The target was a PadR transcription regulator N-terminal domain-containing protein from Bacilli, possibly just one domain of it: MIPSQMLKGLLEGAILKIIQQEETYAYEISKKLNSYGFGEISEGTIYPIILRLQSNKYIKGQQKPSPQGPKRKYYTLTNEGVEQLAQFKQNWESLSKALNKLL

The starting binder was an antibody Fv: VH: QVQLQQSGPRLVRPSQTLSLTCAISGDSITGDDKAYSWIRQSPSRGLEWLGRTYLGLFQENYYAVSVKSRITVNPDTSRNQFTLQLNSVTPEDTALYYCARDDVPTRDNPESVYWGQGTLVTVSS VL: QSALTQPASVSGSPGQSITISCTGTSSDVEDLDDVSWYQQHPDKAPKVLLYDDSQRASGVSSRFSGSKSGNTASLTISGLQAEDQADYHCSSILAGDRQVFGGGTKLTVL

Folding the sequences together gives this model.
């Protein structure tokens, strides 16, 4: 299990990437994080991160009809969110290169 | 059964710090399926959200812009409670203060909100 | 000034349907987001009825329904009953993380 202190900040970038791949909602984000090996990250943990990404204008949400259930709030990236994701990828590449040299 | 019990002073002098406590019984305050809020109510302004705290994988705090420079919310997991501190109060901070716990809605569970009984706080000399 | 406007009062008779509106008032508000509705009886804390625009909270009767279009949200109460007499508040998230409440609407059941 990845320690929560190592995940802080990294989940924002991971969630941005998941949202970039497909317009999606909190439950699907949780499933995709688990499938990538981040562990079981609940909707309750994702929700405050979503609020921060919305507050920073990186994503926007919209209620959409569901054929067989209540509406769900789906998220998409803004232009600012695409730029933030690109910056996150560059920062991760620099950090991981530095850390791999040391280890 | 989840219950929220508020405590704190009912009278605070201007420029002092208002400190209120919300104790939870019937469940732990920890967990990523819960959020904790402070809301106040006055006849002239109605309901006013002050802040929200999540205690899941990370502690995340969100504060209303109007109080952001003066407010702090502190969880105390050993006492199963959380406190509001509002610095440099004025008579405009006179209100009925509520704490609340929000069960975060999920695919399988609708939202539930539990409220404290309310604490009327007067700010005057 | 409140960023959300509600009528100060509405009234109806038992068995009727009524609608309470909640409208964004700022020119910077294009759409309301994450609209919730609360019921408050005298001397009681508010109780959540609806969240995420139209989802009913746990234990809330299907007589309560919500809708949203643009910068206006609506709470509809069908089959009015005496116990519905209360104050009703809307709230929304504006500018991302800032939650605001409307001024409240007093419902009288005649």
């Amino acid at each position: 299990m990845i320690p929560s202190q190592m995940l802080k900040g990294l989940l924002e970038g991971a969630i941005l990437k998941i949202i970039q791949q497909e317009e999606t909602y909190a439950y699907e984000i949780s499933k995709k994080l688990n499938s990538y090996g981040f562990g079981e990250i609940s909707e309750g943990t994702i929700y405050p991160i979503i609020l921060r990404l919305q507050s920073n204008k990186y994503i926007k949400g919209q209620q959409k009809p569901s054929p067989q259930g209540p509406k769900r709030k789906y998220y998409t990236l803004t232009n600012e969110g695409v730029e933030q994701l690109a910056q996150f990828k560059q920062n991760w590449e620099s950090l991981s290169k530095a850390l791999n040299k040391l280890l | 059964q989840v219950q929220l019990q508020q405590s704190g002073p009912r009278l605070v002098r201007p420029s002092q710090t208002l400190s209120l406590t919300c104790a939870i019984s019937g469940d732990s305050i920890t967990g990523d399926d819960k959020a904790y809020s402070w809301i106040r109510q006055s006849p002239s302004r109605g309901l006013e959200w002050l802040g929200r705290t999540y205690l899941g994988l990370f502690q995340e705090n969100y504060y209303a812009v109007s109080v952001k420079s003066r407010i702090t919310v502190n969880p105390d997991t050993s006492r199963n409670q959380f406190t509001l501190q509002l610095n440099s109060v004025t008579p405009e901070d006179t209100a009925l203060y509520y704490c609340a716990r929000d069960d975060v809605p999920t695919r399988d569970n609708p939202e539930s909100v539990y409220w404290g009984q309310g604490t009327l706080v007067t700010v005057s000399s | 000034q409140s960023a959300l406007t509600q009528p100060a009062s509405v009234s109806g008779s038992p068995g009727q349907s009524i609608t309470i509106s909640c409208t964004g008032t700022s020119s910077d508000v294009e759409d309301l987001d994450d609209v919730s509705w609360y019921q408050q009886h005298p001397d009681k804390a508010p109780k959540v009825l609806l969240y995420d625009d139209s989802q009913r909270a746990s234990g809330v009767s299907s007589r309560f329904s919500g809708s949203k279009s643009g910068n206006t949200a609506s709470l509809t109460i069908s089959g009015l009953q005496a116990e519905d007499q209360a104050d009703y508040h809307c709230s929304s998230i504006l500018a991302g993380d800032r939650q605001v409440f409307g001024g409240g609407t007093k419902l009288t059941v005649l």

Binder residues are marked HC (heavy chain) or LC (light chain), unmarked residues belong to the target, and numbering is sequential along each chain shown. The site was largely helical. HC loops met S4, L7, K8 and L11, along with Y27 and the stretch from S42 to R52, while LC loops reached S55 and the strand residues Q63 and K73. All structures and binding effects described here were computed, not measured.

Trial 1, LC Q55E in CDR-L2, ranked about level with the start, which remained the running best. The glutamine had only grazed P70 and K71, and the glutamate only grazed K71, apparently too loosely for its charge to matter.

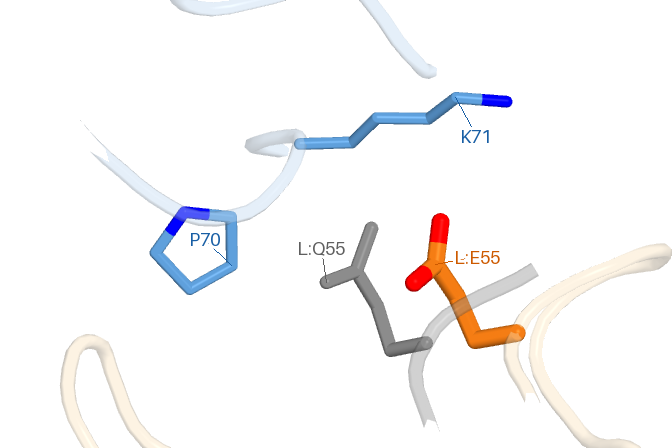
LC Q55E beside P70 and K71, with the old side chain gray, the new one orange and target residues blue. These views use one predicted model apiece and draw its polar contacts as dashes; only those that persist from model to model count as bonds in the text.

In trial 2, HC D32Y was predicted to impair binding and was dropped. This CDR-H1 aspartate had hydrogen-bonded to S42 and T45, whose hydroxyls are natural partners for a carboxylate. The variant could not be placed reliably on the target, so the loss of those bonds was only an inferred cause.

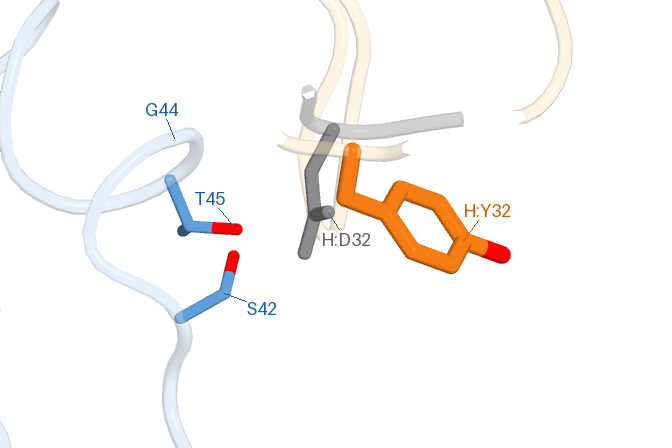
HC D32Y with target S42, G44 and T45.

Trial 3 introduced HC F58D in CDR-H2 and ranked worse. The phenylalanine had rested against S4, L7, K8 and L11. No dependable model of the new complex emerged, but a short, charged side chain probably made a poor cover for two leucines.

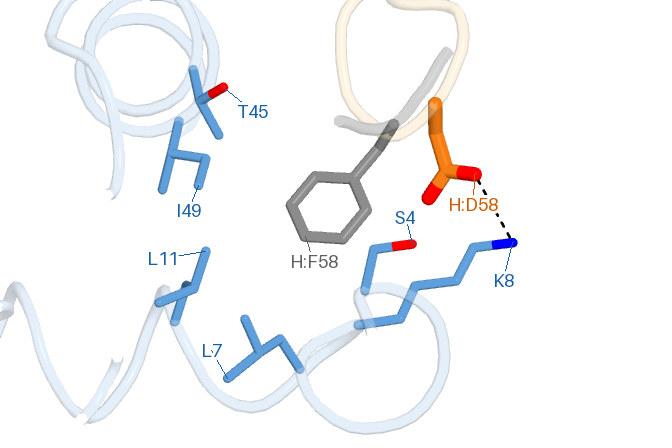
HC F58D with target S4, L7, K8 and L11.

HC Y54G and LC D52R, paired in trial 4, were predicted to diminish binding. The tyrosine had lain against Y47, P48 and L51, and the aspartate's backbone had hydrogen-bonded to Q63. Removing the ring or reversing the charge could each have been costly, but the new contacts were uncertain and neither edit was isolated.

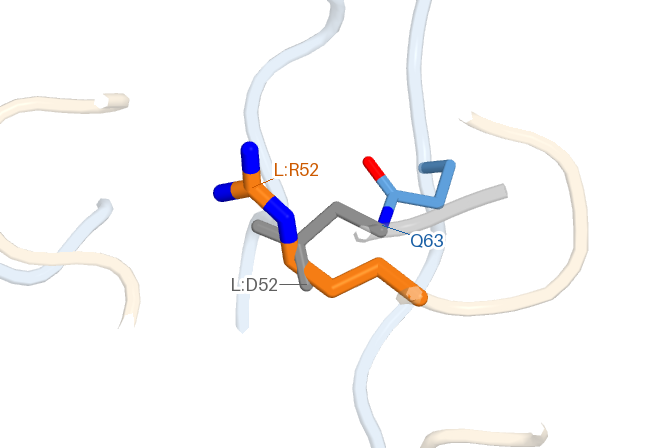
LC D52R with target Q63.

Trial 5 combined HC T106A with LC G96K and ranked worse. The original residues, in CDR-H3 and CDR-L3, had merely brushed E43 and S55, respectively. With no reliable placement for the variant, the contacts did not explain the result.

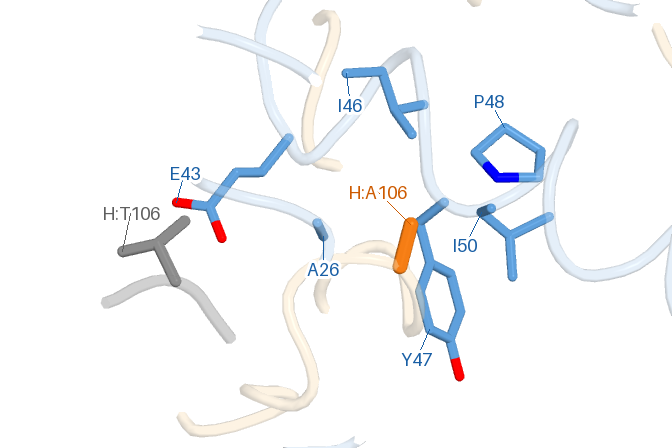
HC T106A near target E43, Y47 and P48, with the variant laid onto the earlier pose.

In trial 6, HC D32G and HC L57V were predicted to impair binding. Glycine removed the carboxylate that had bonded to S42 and T45, while valine shortened a side chain that had leaned on S4 and T45. Either loss might have mattered, though the variant's position was unresolved. The start was still the running best.

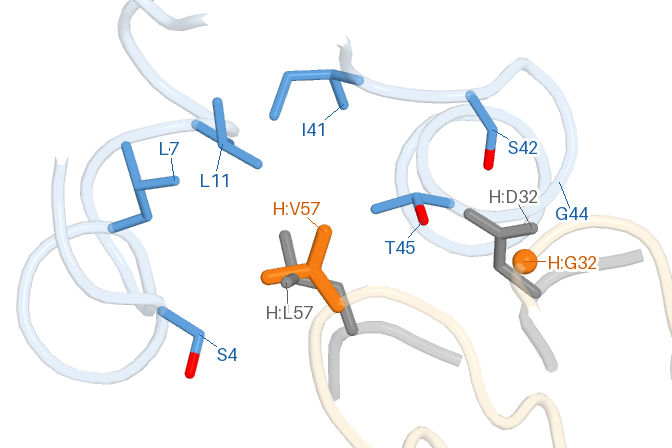
HC L57V and HC D32G with target S4, S42 and T45.

Trial 7 joined LC Q55E to LC L94A and left the ranking essentially unchanged, so neither was kept. This time the glutamate lay against Q63 and K71 and formed a salt bridge with the lysine. The alanine skimmed S55, where leucine had made no steady contact. Elsewhere, HC R107 gained contact with R72, but HC Y62 lost its hydrogen bond to the P48 backbone, perhaps offsetting the gains.

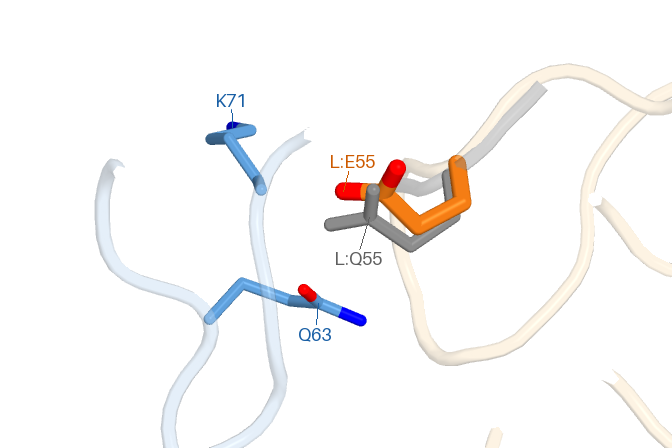
LC Q55E with target Q63 and K71, with the old binder laid onto the new pose.

Trial 8, LC D97F in CDR-L3, was predicted to improve binding and became the running best. The aspartate had touched and hydrogen-bonded to S55. Phenylalanine bonded to S55 through its backbone and settled against L51 and R52, where a leucine and the aliphatic stem of an arginine plausibly suited an aromatic ring. Nearby, LC D33 met Q54, LC D34 met L51 and LC D53 formed a salt bridge with K73, although HC Y62 lost its bond to the P48 backbone.

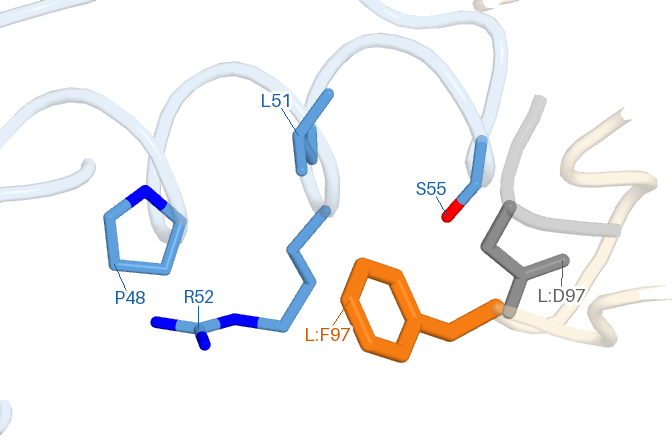
LC D97F with target P48, L51, R52 and S55.

Trial 9 added HC A35S and LC D34N and ranked better, so both were carried forward. Neither residue at HC position 35 contacted the target steadily. The asparagine stayed against L51, where a neutral amide may have been easier to bury than a charge, though the two edits were not separated. New hydrogen bonds linked LC D33 to Q54, the LC D31 backbone to K57 and the LC G96 backbone to N56, while LC F97 lost its bond to S55.

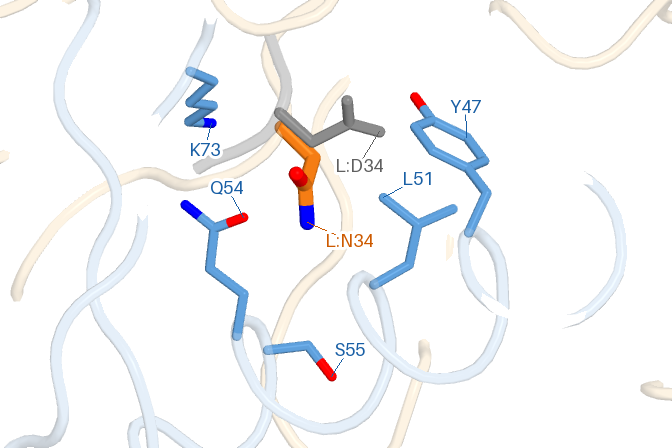
LC D34N with target Y47, L51 and Q54.

In trial 10, HC R107F ranked far worse than the running best. This CDR-H3 arginine had lain against Y27 and R72, despite the latter's like charge, and had hydrogen-bonded to Q68 and, through its backbone, to E43. Phenylalanine instead met E43, G44 and Y47 as the binder shifted, and HC V104 lost its hold on G44 and Y47. The ring apparently could not replace the arginine's reach and polar tip.

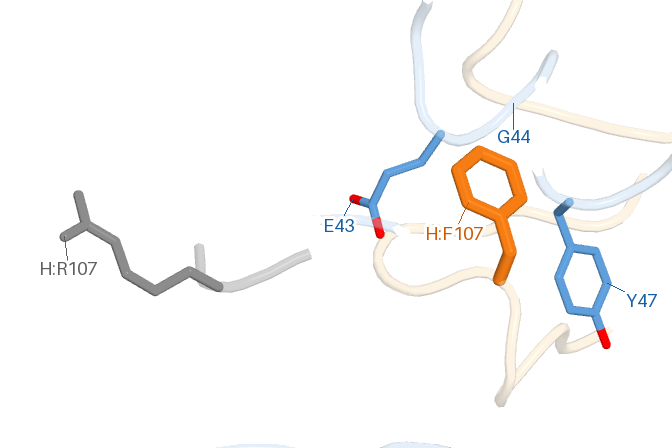
HC R107F with target E43, G44 and Y47, with the old binder laid onto the new pose.

HC T106Q, in trial 11, was predicted to diminish binding. Threonine had rested on E43, whereas glutamine reached K73 and hydrogen-bonded to Y75 in a shifted complex. HC D32 and HC Y54 gained contacts, but HC F58 left L7 and L11, and HC Y62 lost a hydrogen bond to R52. Those losses probably outweighed the gains.

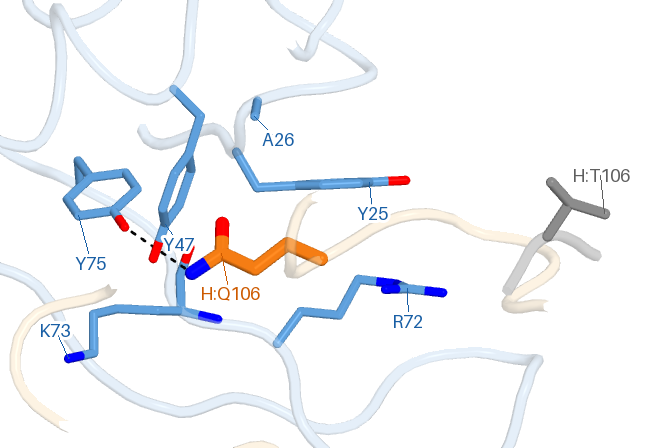
HC T106Q with target K73 and Y75, with the old binder laid onto the new pose.

Trial 12 paired HC P105F with LC Q55D and ranked far worse. The proline had sat against Y47, and the glutamine by now hydrogen-bonded to Q63 and the K71 backbone. The variant gave no trustworthy binding arrangement. Replacing proline may have reshaped CDR-H3, or aspartate, shorter and lacking an amide donor, may have failed to keep those bonds.

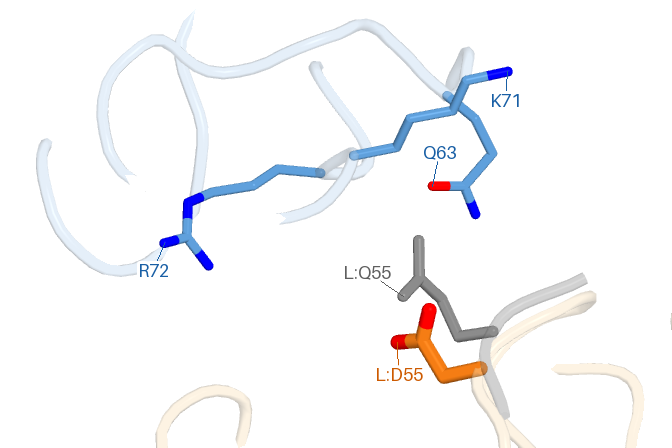
LC Q55D with target Q63, K71 and R72, with the variant laid onto the earlier pose.

In trial 13, HC Y54W and LC D52Y were predicted to impair binding severely. Tryptophan preserved the contact with P48. The LC aspartate, however, had touched Y47 and K73 and hydrogen-bonded to Y47 and, through its backbone, to Q63, whereas tyrosine simply leaned on Q63. Contacts with R52, K57 and R72 were also lost elsewhere. The broken polar network was a plausible cause, but the larger HC ring could have contributed.

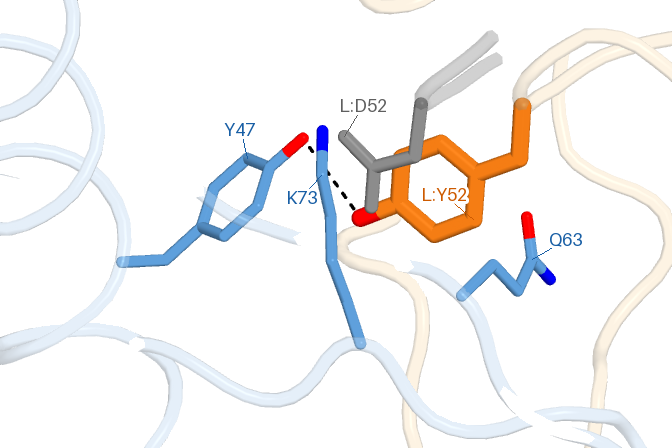
LC D52Y with target Y47, Q63 and K73.

Trial 14 applied HC D32Y to the running best from trial 9 and ranked far worse. The hydrogen bonds to S42 and T45 vanished, leaving tyrosine in only glancing contact with G44 and T45. HC F58 also slipped off L11, and LC D52 no longer rested against Y47. Together with trial 2, this suggested that the spot suited a compact hydrogen-bond acceptor over a bulky ring.

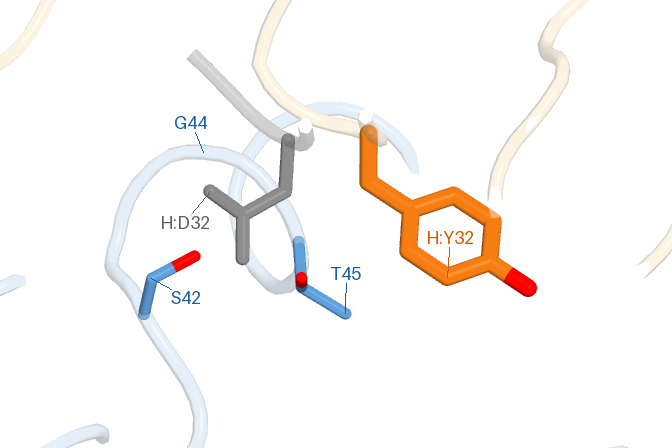
HC D32Y beside target S42, G44 and T45.

HC E111M and LC A95K, in trial 15, were predicted to boost binding and were kept. The glutamate had made no steady contact, and methionine just reached Y47. The alanine had grazed S55 and N56, while lysine formed a backbone-to-backbone hydrogen bond with S55. Since that bond did not involve the lysine's charge, a better-seated loop was one possible explanation, but neither edit could be credited alone.

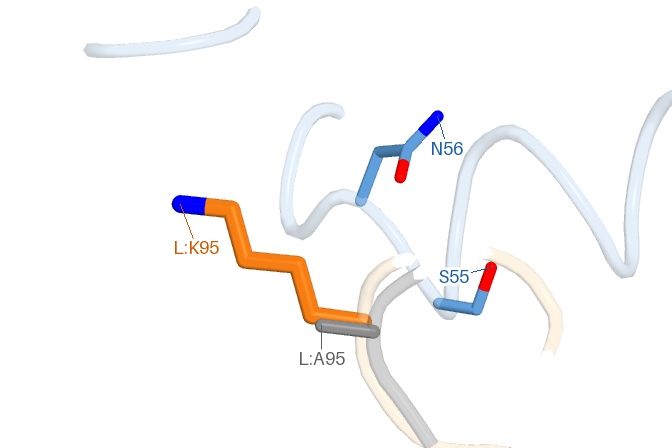
LC A95K with target S55 and N56.

Trial 16 combined HC R107V with LC F97T and ranked far worse than the running best, so neither was kept. The arginine had lain against Y27 and R72 and hydrogen-bonded to Y27 and, through its backbone, to E43, whereas the shorter valine only rested on A26 and E43. Threonine kept the phenylalanine's contact with L51 but no longer reached R52. Elsewhere, HC D32 met G44, while HC Y62 ceased to lean on R52. Both smaller side chains gave up contacts, which probably explained the result, although their separate costs were unknown.

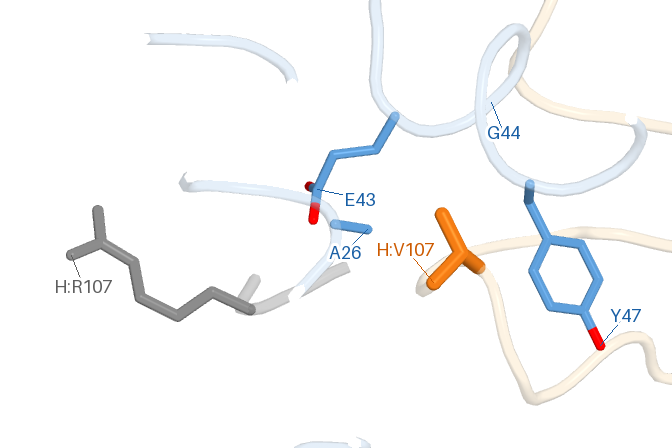
HC R107V with target A26, E43, G44 and Y47, with the old binder laid onto the new pose.

The overall best design, from trial 15, carried HC A35S, HC E111M, LC D34N, LC A95K and LC D97F. It ranked far better than the start, and its interface was predicted with confidence.

Its sequence was: VH: QVQLQQSGPRLVRPSQTLSLTCAISGDSITGDDKSYSWIRQSPSRGLEWLGRTYLGLFQENYYAVSVKSRITVNPDTSRNQFTLQLNSVTPEDTALYYCARDDVPTRDNPMSVYWGQGTLVTVSS VL: QSALTQPASVSGSPGQSITISCTGTSSDVEDLDNVSWYQQHPDKAPKVLLYDDSQRASGVSSRFSGSKSGNTASLTISGLQAEDQADYHCSSILKGFRQVFGGGTKLTVL

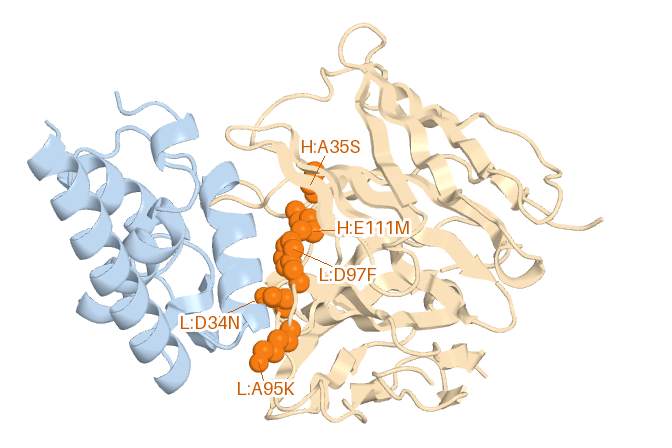
The whole final complex, with the target pale blue, the binder pale orange and side chains that differ from the start as orange spheres.

Against this target, the predictions favored nonpolar cover on the helices: an aromatic ring at HC F58 over L7 and L11, another at LC F97 over L51 and R52, and HC Y54, HC V104 and HC P105 around Y47 and P48. Beside these they favored closely fitted polar groups, namely the short carboxylate of HC D32 at S42 and T45 and the long arginine of HC R107 at Y27. Evidence from paired edits also supported LC D52 at Y47, LC Q55 at Q63, a neutral LC N34 beside L51, and CDR-L3 backbone bonds to S55 and N56. The predictions disfavored an acid on the leucine patch, aromatic rings in place of HC D32 or HC R107, and CDR-H3 edits that gained new contacts by shifting the binder off established ones.